Target, pyroglutamyl-peptidase I from Bacteroidales: MTGFEPFGGHPENVSWEVARRVSCRSADGLELAVELLPVSFTRVAHSLHKAVERHAPDVVIMLGQSALTDRVKLERVALNLMDSAMGDNDGYKPNEEPIYSGENNALFTTLPIKRLHAAIVEEGIPAKISNSAGVYVCNRLYYEALRMCRCGAMQALFIHLPLYEEQTTTNSEARRMPMADMVKTIEKIINEVTKDE

Starting design, a 79-residue minibinder: QINIDEALRAFFNFSENLRPEEEFAKAIDEKMDEGDEGYMSLEELKQILDKLEAMIDSGEIQSDFTREVIRQMKEEFGL

The target site has a hydrophobic patch (L79, L81, A106, F108, V135) beside a polar stretch (S130, N131, S132), with R76, D83, E96, K114 and K128 supplying charges. The binder meets it with two helices and nearby loops. Every binder residue named here is numbered below 40, and every target residue above 70. The structures are computer models, and each effect on binding is predicted from them rather than measured.

The first variant combines R to N at position 19 with D to T at position 29, both in helix 2. R19 forms salt bridges with target D83 and E96, while D29 hydrogen bonds to S130, N131 and S132. Checked in silico, the pair looks like a major downgrade. No reliable bound arrangement emerges, plausibly because two polar anchors are disturbed at once. The starting design remains the current lead.

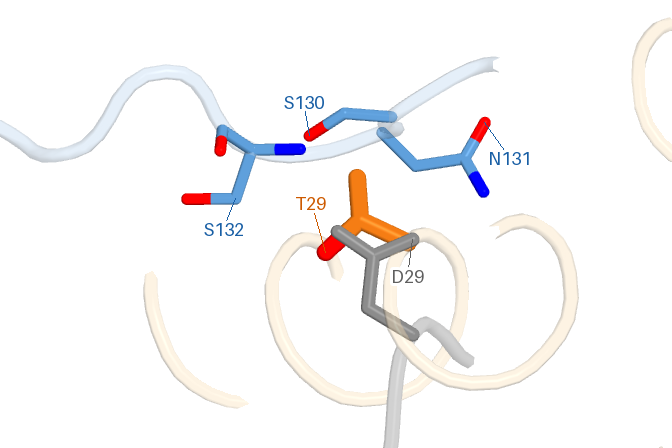
D to T at position 29, overlaid on the earlier pose, with the old side chain gray, the new one orange, and target S130, N131 and S132 blue. In every panel, a dashed line is a polar contact in that particular model; the description keeps to bonds found in a majority of the models.

Next is E to N at position 21, where the helix 2 glutamate rests against target N105 and hydrogen bonds to it. Carrying this edit, the binder is expected to attach more firmly, so N21 is kept. It only grazes L79 and N105, but binder F12 gains a backbone hydrogen bond to N105. The shorter, neutral side chain may let N105 settle against helix 1.

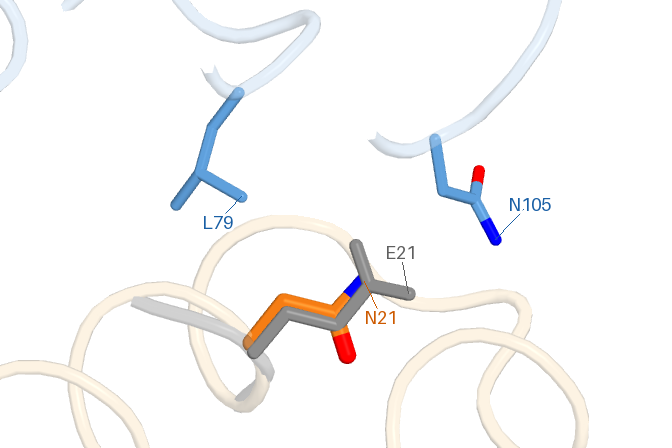
E to N at position 21, beside target L79 and N105.

F to L at position 12 comes with M to L at position 32. F12, in helix 1, sits against target L79, A106 and F108, while M32, in helix 2, brushes K128. This variant is predicted to perform worse than the current lead. L12 retains A106 and F108 but loses L79 and the N105 bond, which may contribute, though the edits are not separated here.

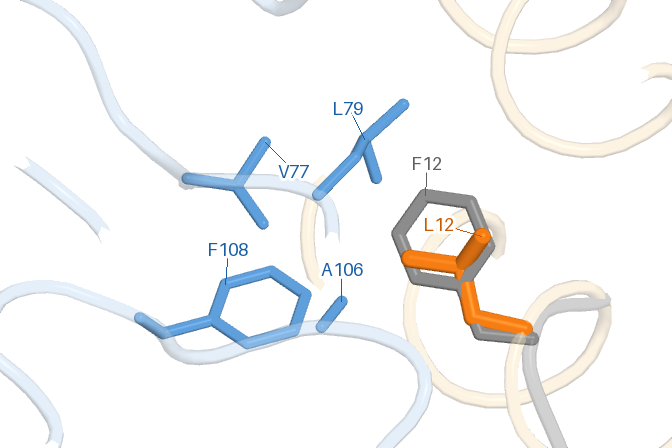
F to L at position 12, among target V77, L79, A106 and F108.

F to V at position 12 replaces the same ring on the hydrophobic patch. With it, the modelled complex forms about as readily, and the current lead keeps F12. V12 holds A106 and the N105 bond, and binder A25 gains contact with target S132. The contacts don't explain why losing the ring costs so little.

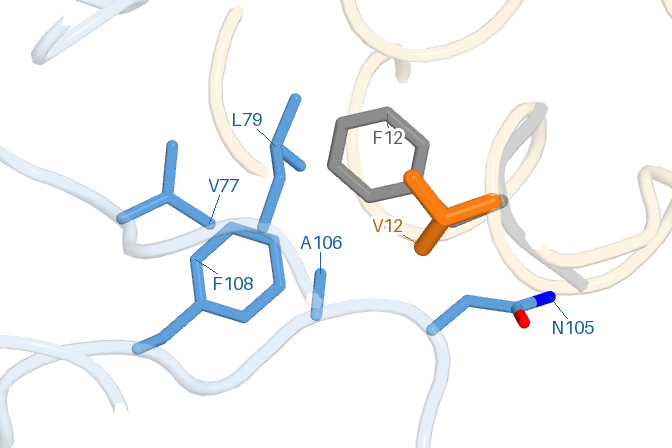
V in place of F12, with target V77, L79, N105, A106 and F108.

Another variant pairs R to I at position 9 with E to T at position 37. R9 leans on target F108 from helix 1, and loop residue E37 skims K114. The edits sharply reduce predicted affinity and are dropped. Both contacts persist, and binder D36 even gains a salt bridge to R76, so the cause is unclear.

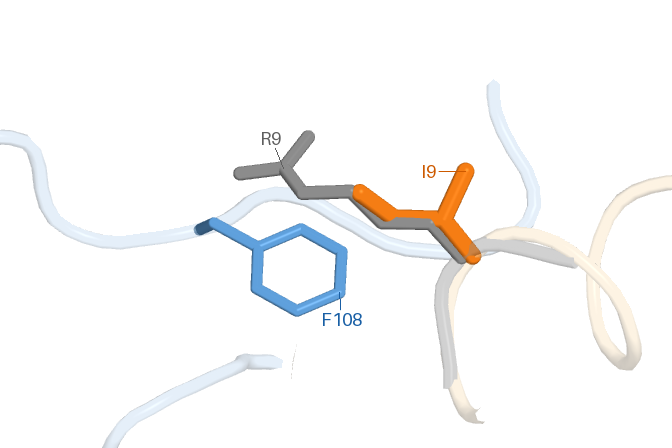
R to I at position 9, next to target F108.

Now take E to R at position 22 with E to W at position 37. E22, in helix 2, lies against target L79 and V135 and hydrogen bonds to S132; E37 has only its faint K114 contact. In silico, this looks like a downgrade. R22 meets L81 and V135 and pairs with D83, while W37 reaches H117. The binder's D5 and R19 lose their bridges to R76 and D83, so R22 may be competing with R19.

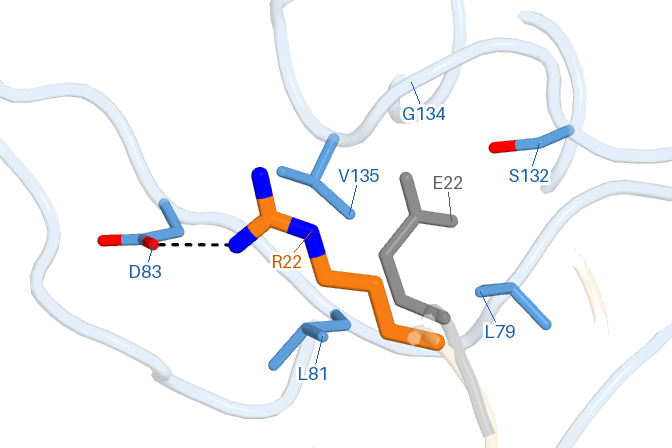
E to R at position 22, with target L79, L81, D83 and V135.

G to N at position 38 adds a side chain to a loop residue that scarcely reaches target R76 and K114. With this edit, the binder is predicted to hold on more firmly, and it becomes the current lead. N38 rests on K114, binder E37 gains contacts with R76 and K128, and D5 picks up F108. The whole loop probably seats more closely.

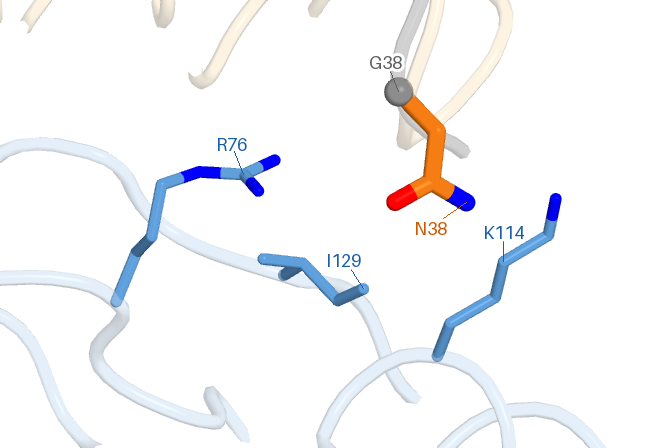
G to N at position 38, near target R76, K114 and I129.

E to Q at position 22 and D to R at position 29 alter two acids that both hydrogen bond to target S132. Against the target, this variant does far worse in prediction than the current lead, with no dependable docked structure. A long, positive arginine likely fits poorly where aspartate accepted hydrogen bonds, though Q22 may share the blame.

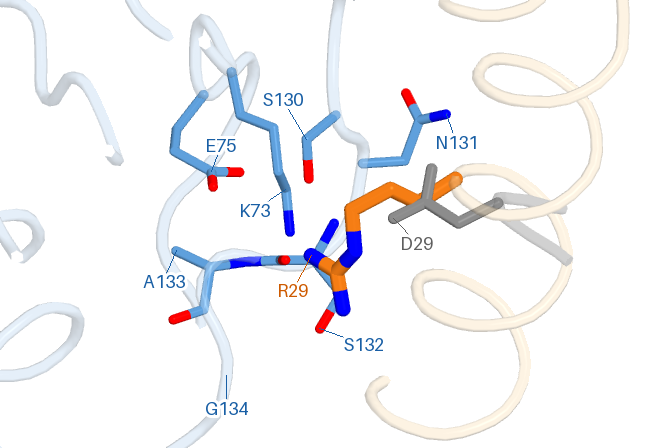
D to R at position 29, overlaid on the earlier pose near target S130, N131 and S132.

D to E at position 5 arrives with E to Y at position 22. D5, in helix 1, bridges to target R76 and touches F108, while E22 lies on L79 and V135. Upon these edits, the complex is predicted to form more readily, and both carry forward. E5 keeps its contacts and adds packing against R76; Y22 gives up the S132 bond and covers L79, G134 and V135. A ring plausibly suits that nonpolar surface better than a charge, but neither edit is tested alone.

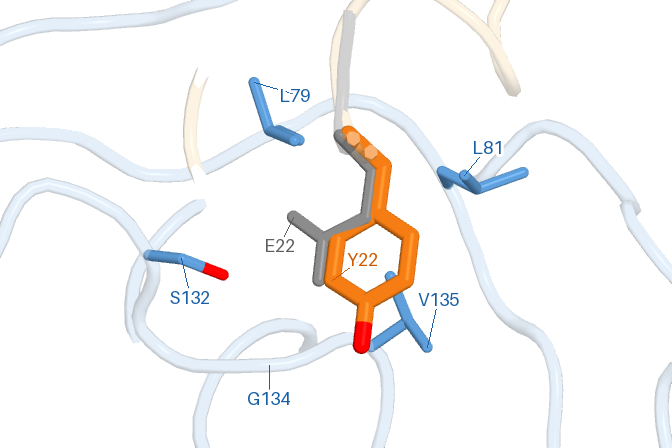
E to Y at position 22, with target L79, L81, S132, G134 and V135.

Then come N to A at position 21 and E to P at position 37. N21 lightly touches target L79 and N105, while E37 now contacts R76 and H117, bridges to K128 and bonds to the I129 backbone. The pair lowers computed affinity and is set aside. A21 only grazes L79. P37 retains some packing but cannot make the glutamate's side-chain bonds, which may account for part of the loss.

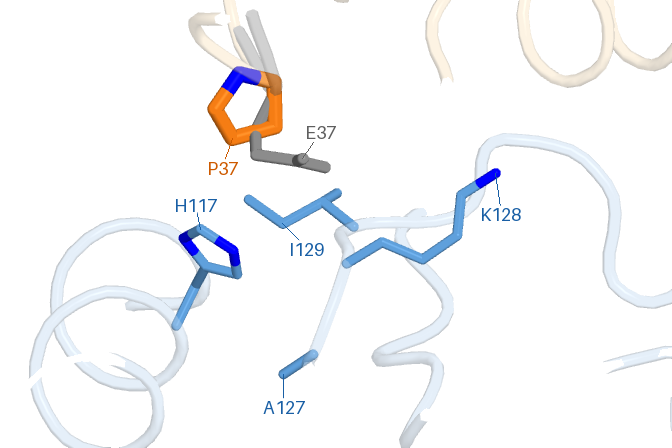
E to P at position 37, beside target H117, A127, K128 and I129.

K to E at position 26 changes a helix 2 residue that just reaches target S132. Checked computationally, it looks like a wash, so K26 stays. E26 gains a hydrogen bond to S132, perhaps worth no more than the bonds to water it replaces.

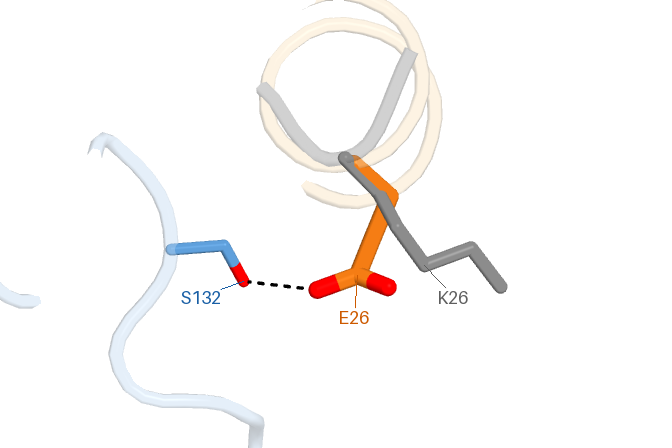
K to E at position 26, next to target S132.

N to R at position 21 lengthens the side chain that skirts target L79 and N105. Carrying it, the binder is expected to attach less firmly. R21 hydrogen bonds to N105, while binder S15 loses its backbone bond there. As with the original glutamate, a long side chain engaging N105 seems to compete with the binder's backbone.

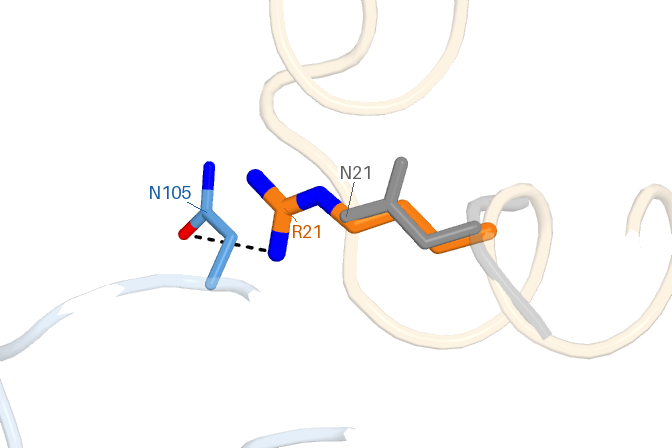
N to R at position 21, beside target N105.

F to L at position 12 now appears alone, removing the ring that spans target L79, A106 and F108. The variant is predicted to perform far worse than the current lead. L12 loses F108, and farther away binder R19 loses its bridge to D83, while M32 and E37 lose bonds to K128. Since valine was tolerated earlier, ring loss alone is an insufficient explanation; leucine's shape may shift how the binder sits.

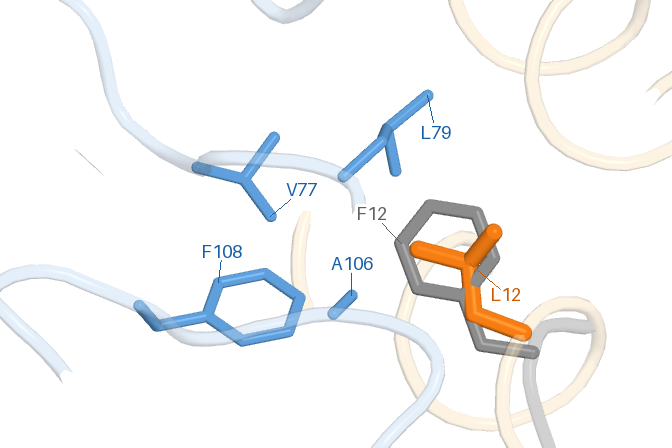
L in place of F12, with target V77, L79, A106 and F108.

L to M at position 8 changes a helix 1 residue nestled against target F108 and N131. After this edit, the modelled complex forms less readily. M8 keeps both partners, though binder R19 loses its D83 bridge. Flexible methionine may fill this space less snugly than branched leucine.

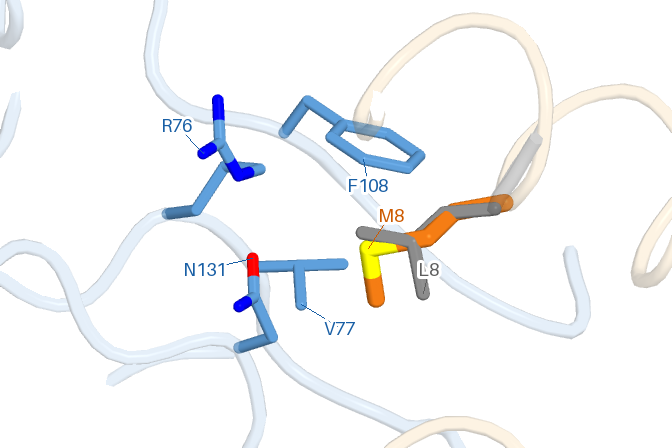
L to M at position 8, among target R76, V77, F108 and N131.

L to W at position 8 puts an aromatic residue at that same contact with F108 and N131. The edit greatly reduces predicted affinity, and the binder cannot be placed with confidence. Tryptophan is probably too bulky for the space, and L8 stays.

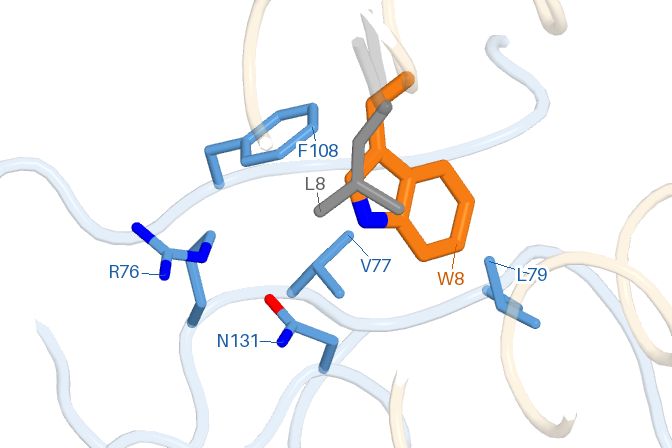
L to W at position 8, with target R76, V77, L79, F108 and N131.

D to T at position 29, this time alone, replaces the aspartate bonded to target S130, N131 and S132. In silico, it looks like a large downgrade. T29 still touches S130 and bonds to the N131 backbone, and adds a backbone bond to K128, but the rest of the network disappears. One hydroxyl apparently cannot stand in for two carboxylate oxygens.

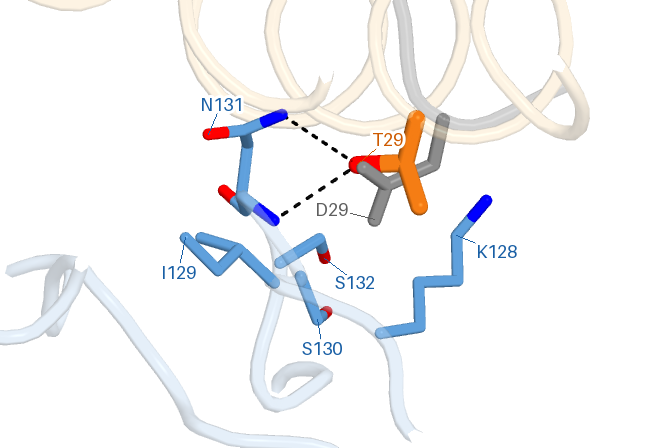
D to T at position 29, along target K128 through S132.

R to S at position 9 shortens the residue leaning on target F108. With it, the binder is expected to attach about as firmly, and the current lead is unchanged. S9 hardly reaches F108, suggesting that this contact contributes little.

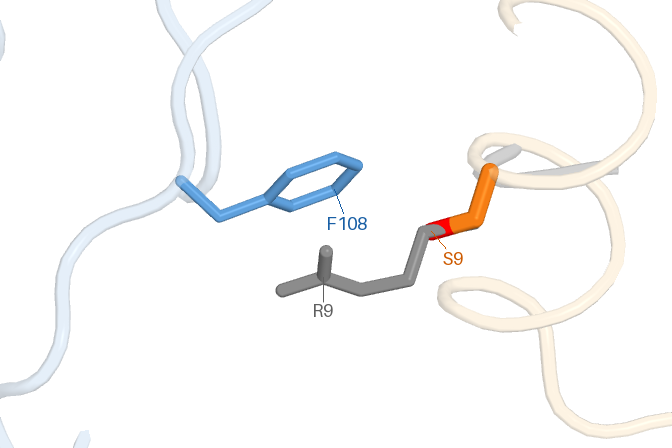
R to S at position 9, next to target F108.

The best design overall carries E5, N21, Y22 and N38. It is predicted to bind far better than the start, with a confidently modelled interface.

Final sequence: QINIEEALRAFFNFSENLRPNYEFAKAIDEKMDEGDENYMSLEELKQILDKLEAMIDSGEIQSDFTREVIRQMKEEFGL

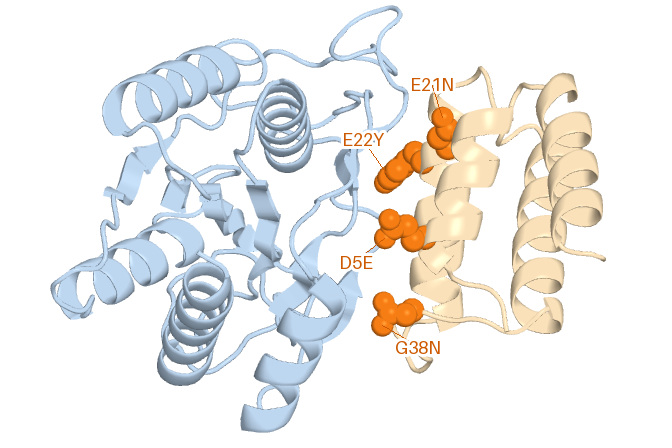
The final complex, with the target pale blue, the binder pale orange and side chains that differ from the start as orange spheres.

For this target, the predictions favor aspartate at binder position 29 against S130 to S132, leucine at 8 against F108 and N131, and phenylalanine at 12 on the hydrophobic patch, although valine passes in an earlier design. They also favor tyrosine at 22 over L79 and V135 together with glutamate at 5 by R76, a short neutral asparagine at 21, and asparagine at 38 against K114. Binder R19 and E37 supply complementary charges worth keeping, though neither is edited in isolation, while serine at 9 and glutamate at 26 make little difference. The models argue against threonine at 29, methionine or tryptophan at 8, leucine at 12, and long charged side chains at 21.